The surface that the nanobody covered lay on a response regulator from Haematobacter. It comprised one face of a helix near the C-terminus, a neighbouring strand and loop, and the loop at the N-terminus. All structures and binding outcomes described here came from computation, and none was measured.

Target sequence: MSSAISGKMLSGKNILIVEDEAILALDLTFAMEDMGASVIGPCHRLRRALEMLGKGQIDGAILDVDLAGEAVFPLADDLVLRHIPIVFHTGRHNSGELTRRYKGSAVCAKPTQPESVALTLAALIDNEVEIPPGFSGH

Starting nanobody: QVQLVESGGGLVQPGRSLRLSCAASGYDSRILFFAWYRQAPGKQRELVASIFRSGRTNYADSVKGRFTISRDNGKNTVYLQMNSLKPEDTAVYYCNVPNPDYWGQGTQVTVSS

This is the structural model for those sequences.
Amino acid sequence: MSSAISGKMLSGKNILIVEDEAILALDLTFAMEDMGASVIGPCHRLRRALEMLGKGQIDGAILDVDLAGEAVFPLADDLVLRHIPIVFHTGRHNSGELTRRYKGSAVCAKPTQPESVALTLAALIDNEVEIPPGFSGH
Amino acid sequence: QVQLVESGGGLVQPGRSLRLSCAASGYDSRILFFAWYRQAPGKQRELVASIFRSGRTNYADSVKGRFTISRDNGKNTVYLQMNSLKPEDTAVYYCNVPNPDYWGQGTQVTVSS
Repeated sequence: MSSAISGKMLSGKNILIVEDEAILALDLTFAMEDMGASVIGPCHRLRRALEMLGKGQIDGAILDVDLAGEAVFPLADDLVLRHIPIVFHTGRHNSGELTRRYKGSAVCAKPTQPESVALTLAALIDNEVEIPPGFSGH
Repeated sequence: QVQLVESGGGLVQPGRSLRLSCAASGYDSRILFFAWYRQAPGKQRELVASIFRSGRTNYADSVKGRFTISRDNGKNTVYLQMNSLKPEDTAVYYCNVPNPDYWGQGTQVTVSS
């Protein structure tokens, strides 16, 4: 049973999910939808995610740092240029590096409950006013 | 080193008020989201109220209109003002900051005549 609180936090938001593990991608999708979001993807490969950037409004993104052996940074760079908040979902101990490179992003270490990942992204989206437009965290 | 410390719980009669506080320490960055949860004996822990750094709030239907969450960003402290308390509000109340997922020790609120 989802609470009335969880159903409001991402209402009307479009969330890009980039994750190569199908079950985890599905769990993240369900968590986002439970909070009222529409999910773009999930995308299992970098090229498909890049294609999705041109197809509609994206309000936030969850990026698997180790996407099927592909570096996620070209996608992350593009999302920052578009002023789209990012939660990095990583099995590596690189959270300090990611947040220094991508100021205003958050890192969720694997394993993190899908609901906690969703909540983290909701908090970033809500706090967007404190992230300057046009931020380039290269 | 990150700690969340709740205070303000106690035993009160129905209809009275309590104010809970939760102070966060050991953080070196902005806390974007605070939540209050509660857990009554034999029940699942449930979300009561939450607040974003912007001040935007969310409430469970069972407490809407009676409870008010607020925060002091300069002190990394979140508050829960609980008015018109009912026996069904009896629970241990927990402060939470997600990701990384930190919980306070809990503070007991007991509402009984």

Residues were numbered sequentially along each chain, without an antibody numbering scheme. Each round put mutations into the baseline, the best design up to that point.

Round 1 introduced N99D in CDR3. The starting design could not be placed reliably on the target, so Asn99 had no known partners. The mutation was expected to weaken the complex. The variant could not be placed either, leaving no contacts to explain the result.

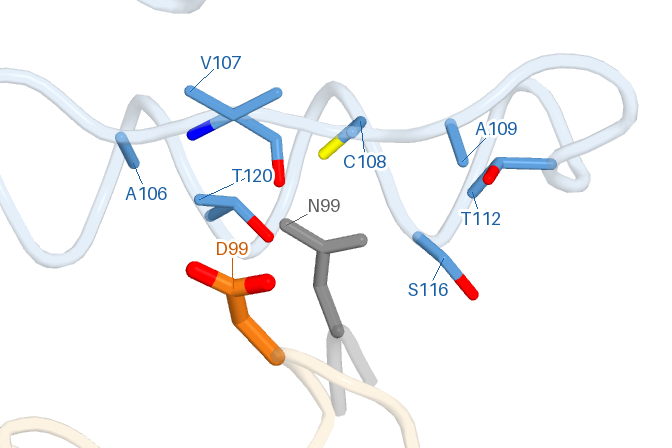
N99D near target Val107, Cys108 and Thr120, with the old side chain gray, the new one orange and target residues blue. Here and below, any dashes link polar atoms that lie close in one sampled model; a bond that most other predictions lack is treated as absent in the text.

Round 2 made F33L in CDR1, where the partners of Phe33 were likewise unknown. Against the baseline, the variant won on predicted affinity and was carried forward. A well-defined pose appeared, with Leu33 resting on Leu119 and Ala123 of the target helix. The smaller, more flexible side chain presumably fitted this hydrophobic patch better than a rigid ring.

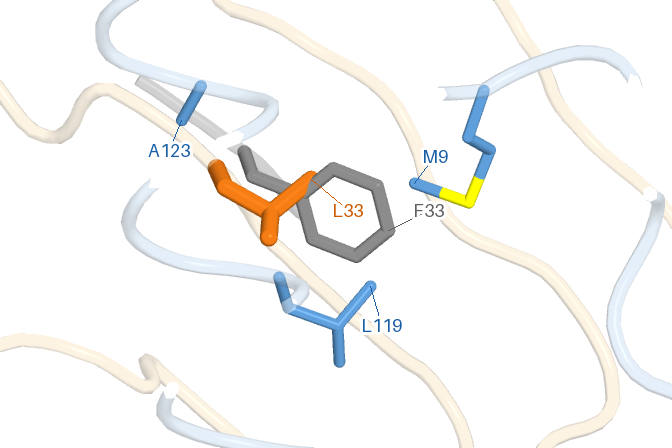
F33L with target Met9, Leu119 and Ala123.

Round 3 combined F52M/D101F. Phe52 in CDR2 had lain against target Met9, Ala122, Ala123 and Asp126, while Asp101 in CDR3 only grazed Ser116. In the models, the pair impaired binding, and no reliable pose remained. Methionine may have covered the two alanines less well than a flat ring, but the new bulk at position 101 could also have been responsible.

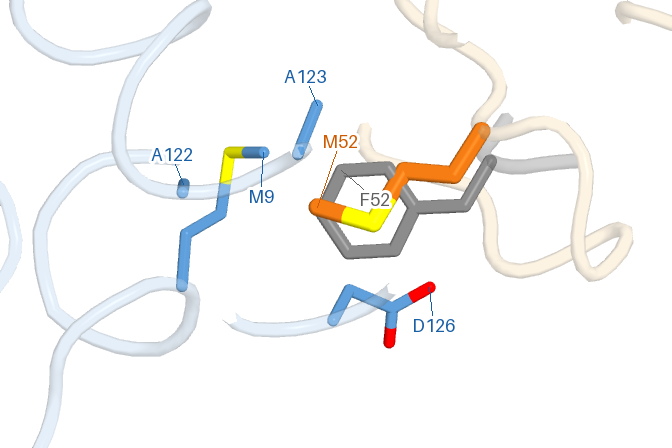
F52M with target Met9, Ala122, Ala123 and Asp126.

Round 4 paired D28T/D101S. Asp28 in CDR1 had no lasting contact with the target, and Asp101 brushed its Ser116. The computed verdict was that binding worsened. The placement became uncertain, which such sparse contacts did not explain, and neither mutation could be singled out.

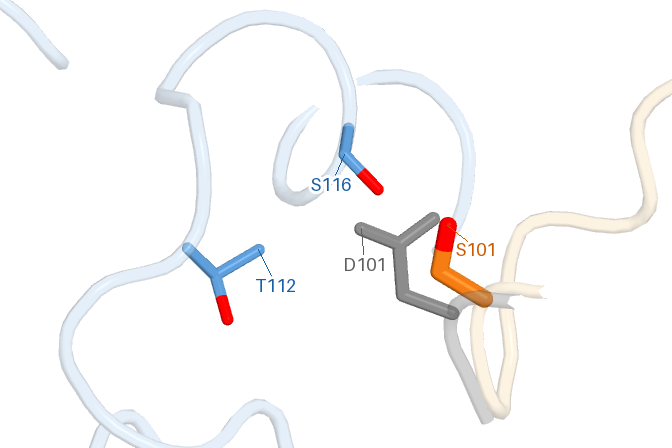
D101S with target Thr112 and Ser116.

Round 5 tested R56K/N58D in CDR2. Arg56 had formed a salt bridge with target Asp126, and Asn58 had leaned on Met9. These mutations were expected to weaken the complex, and the variant had no dependable pose. Lysine kept the charge but lacked arginine's forked hydrogen-bonding group, while aspartate put a charge beside a hydrophobic methionine. Either could have been costly.

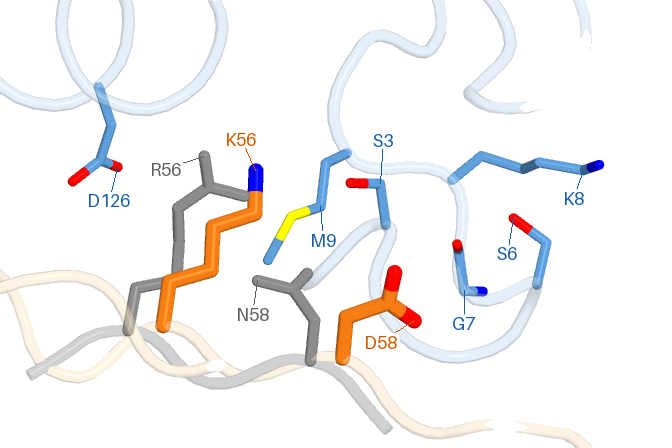
R56K/N58D with target Lys8, Met9 and Asp126.

Round 6 made N99L. In the baseline, Asn99 hydrogen-bonded to the backbone of target Val107 and sat against Thr120. The variant lost heavily on predicted affinity and could not be placed with confidence. A leucine side chain cannot form hydrogen bonds, so it likely left the edge of the target strand without a partner.

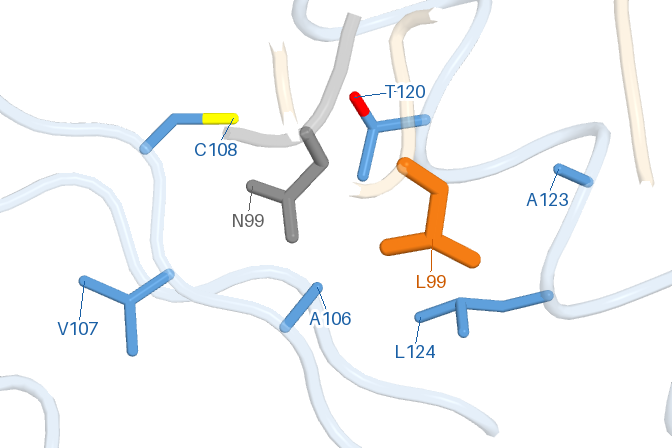
N99L with target Val107, Cys108 and Thr120.

Round 7 returned to N99D, now alongside Leu33, again replacing the asparagine that touched target Val107 and Thr120. The mutation was predicted to improve binding and joined the baseline. Asp99 kept the bond to the Val107 backbone and packed against Ala106. Binder Leu32, Leu33 and Leu47 gained contacts with target Leu124, Thr120 and Glu115, respectively, and a like-charge approach between binder Lys64 and target Lys8 disappeared. The contrast with round 1 suggested that aspartate helped only once Leu33 had seated the nanobody.

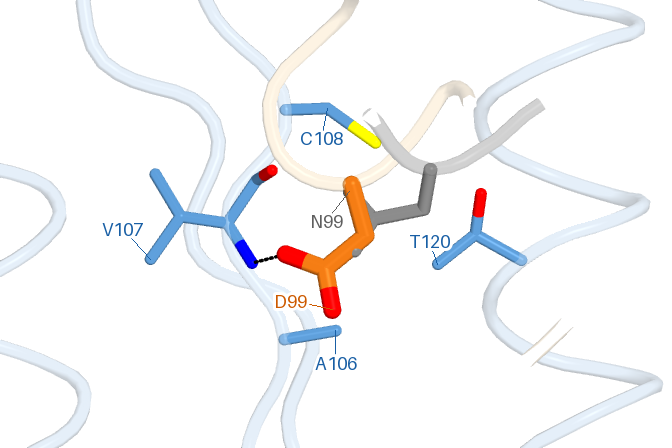
N99D with target Ala106, Val107, Cys108 and Thr120.

Round 8 introduced P98Y in CDR3, where Pro98 lightly touched target Val107, Cys108, Ser116 and Thr120. The computed verdict was that binding worsened greatly, and no trustworthy pose was found. The gap between strand and helix was probably too tight for tyrosine, and the loop may also have needed proline's stiffness.

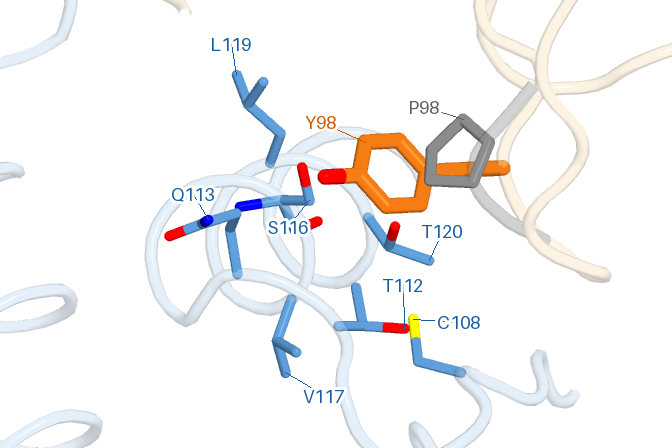
P98Y, overlaid on the earlier design's pose, with target Cys108, Ser116, Leu119 and Thr120.

Round 9 made L33R, replacing a leucine that packed against target residues including Thr120 and Ala123. This was expected to weaken the complex severely, and the variant lacked a settled pose. Arginine would have buried a long, charged side chain on an uncharged patch. Together with round 2, this pointed to a need for a medium-sized hydrophobic residue.

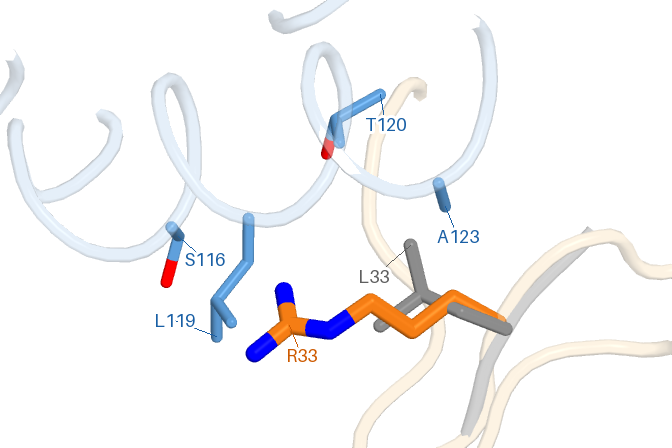
L33R, overlaid on the earlier design's pose, with target Leu119, Thr120 and Ala123.

Round 10 tested D101G. By then, Asp101 was hydrogen-bonded to target Thr112. The variant beat the baseline on predicted affinity and replaced it. Gly101 had no persistent contact of its own, but binder Tyr37 now met target Gln113, Ser50 met Leu119, and Asn96 hydrogen-bonded to Ser116. Removing the side chain may have let the loop relax and its neighbours settle closer, which was apparently worth more than the lost bond.

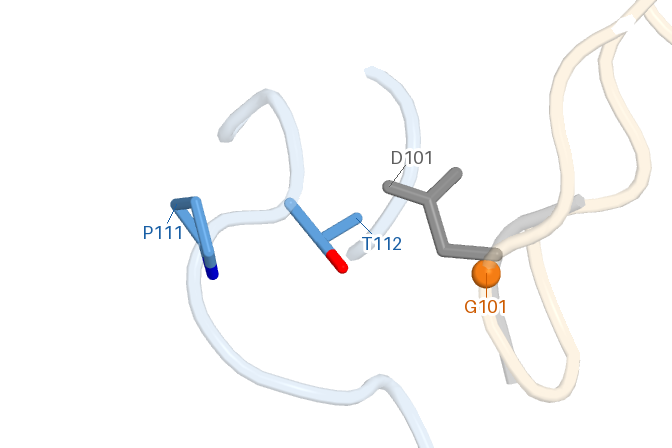
D101G with target Pro111 and Thr112.

Round 11 made D99I, at the aspartate that touched target Ala106 and bonded to the Val107 backbone. The models indicated badly impaired binding and gave no reliable pose. As with leucine in round 6, a nonpolar side chain seemed a poor match for exposed backbone.

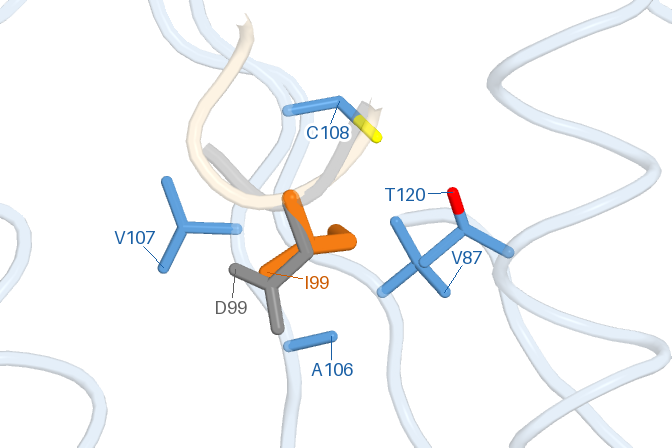
D99I, overlaid on the earlier design's pose, with target Ala106, Val107 and Thr120.

Round 12 introduced F34Y in CDR1, where Phe34 had no regular contact with the target. Predicted binding worsened. Tyr34 made no contact either, yet binder Leu33 lost target Ala123 and binder Ser54 lost its hydrogen bond to Asp126. The added hydroxyl perhaps disturbed the nanobody's own packing and nudged the binding loops.

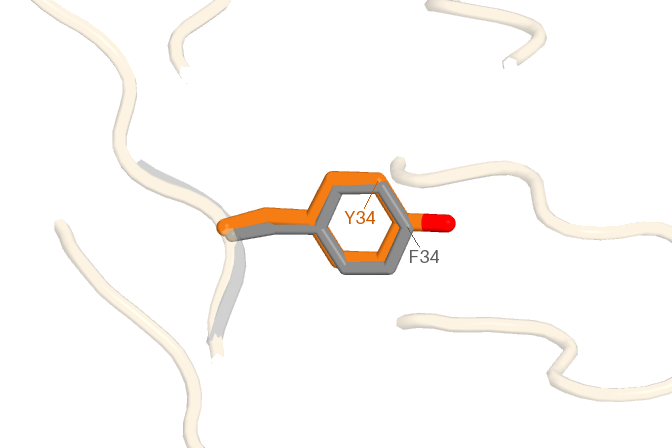
F34Y, with no target residue close enough to be drawn.

Round 13 tested D99P, again replacing the partner of target Ala106 and Val107. It was expected to weaken the complex greatly. The nanobody shifted, with Pro99 lying on Thr120 and the Val107 bond gone. Binder Leu32 reached target Asn127 and Arg53 formed a salt bridge with Glu130, but Leu33 left Leu119 and Thr120, and Tyr37 left Gln113. The new contacts apparently could not make up for those losses, and proline, like leucine and isoleucine, offered the strand no polar side chain.

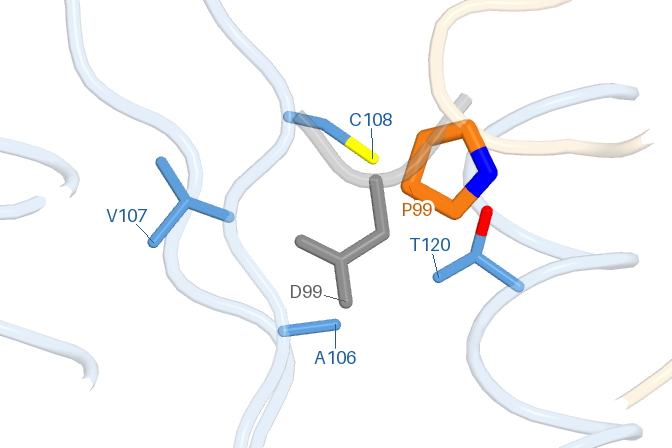
D99P with target Ala106, Val107, Cys108 and Thr120.

Round 14 made R56H. Arg56 had rested on target Met9 while forming its salt bridge with Asp126. Against the baseline, the variant lost on predicted affinity. His56 only skimmed Asp126, and farther away binder Asn96 and Trp103 lost their contacts with target Ser116 and Gln113. Histidine, shorter and mostly neutral, probably could not reproduce arginine's pairing with the carboxylate.

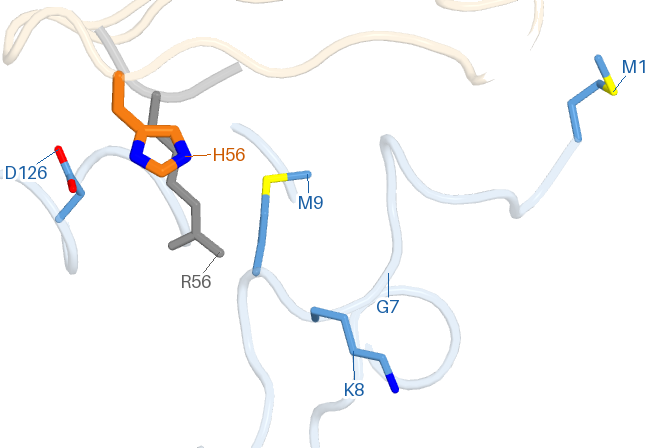
R56H with target Met9 and Asp126.

Round 15 introduced R53N in CDR2, where Arg53 made only glancing contact with target Asn127. The mutation was predicted to impair binding sharply. Asn53 touched the same residue just as lightly, so the contacts did not explain the drop. One possibility was the loss of longer-range attraction to the acidic end of the target helix, around Asp126 and Glu130.

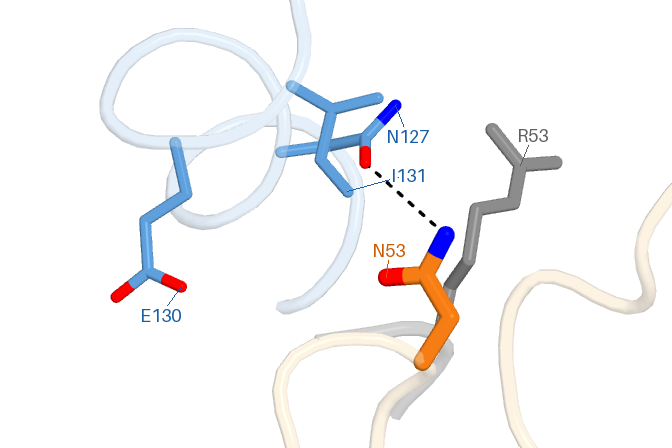
R53N with target Asn127, Glu130 and Ile131.

Round 16 combined R53K/P100L. Arg53 grazed target Asn127, and Pro100 in CDR3 shared a backbone hydrogen bond with Ala109. The computed verdict was that binding improved, and both mutations were kept. Lys53 still grazed Asn127, while Leu100 had no stable contact. Binder Tyr37 traded target Gln113 and Ser116 for a hydrogen bond to Glu115, and Thr120 gained contact with binder Asp99 while losing Leu33. Lysine preserved the positive charge, and replacing proline may have let CDR3 resettle, but their contributions could not be separated.

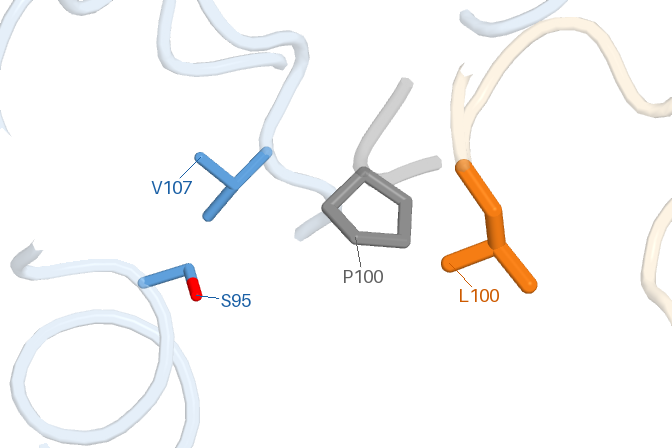
P100L with target Ser95 and Val107.

The best design overall thus carried F33L/R53K/N99D/P100L/D101G. It had a confidently modelled interface and was predicted to bind far better than the starting nanobody.

Final sequence: QVQLVESGGGLVQPGRSLRLSCAASGYDSRILLFAWYRQAPGKQRELVASIFKSGRTNYADSVKGRFTISRDNGKNTVYLQMNSLKPEDTAVYYCNVPDLGYWGQGTQVTVSS

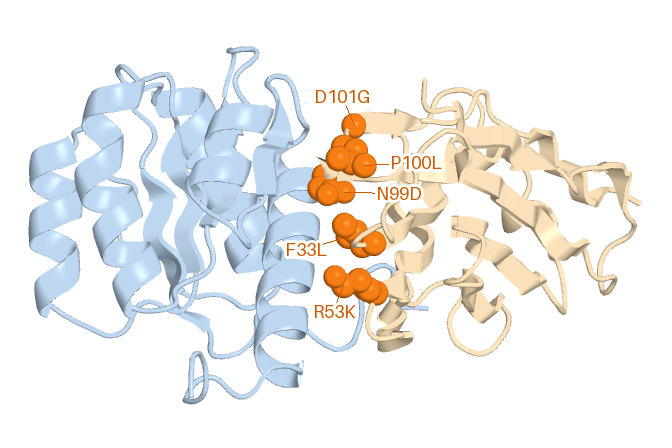
The final complex, with the target pale blue, the binder pale orange and side chains that differ from the start as orange spheres.

The predictions favored hydrophobic cover for the target helix. Binder Leu32 lay on Ala123 and Leu124, Leu33 on Leu119 and Ala123, and Phe52 on Ala122, Ala123 and nearby Met9, while framework Leu47 covered Ile5, Glu115 and Leu119. Around this core they favored polar partners for the target's acids, with binder Arg56 and Ser54 on Asp126, Tyr37 on Glu115, and a positive residue at position 53. Binder Tyr59 and Asp61 held the target's N-terminal loop through backbone hydrogen bonds, and Asn58 rested on Met9.

In CDR3, the models preferred compact Pro98 against target Ser116 and Leu119, glycine at 101, and a small polar side chain at 99. With Leu33 present, aspartate did best there, although its final contacts centred on Thr120 rather than Val107. The predictions argued against an aromatic ring or arginine at 33, tyrosine at 34 or 98, nonpolar residues at 99, and giving up the positive charge at 53 or 56.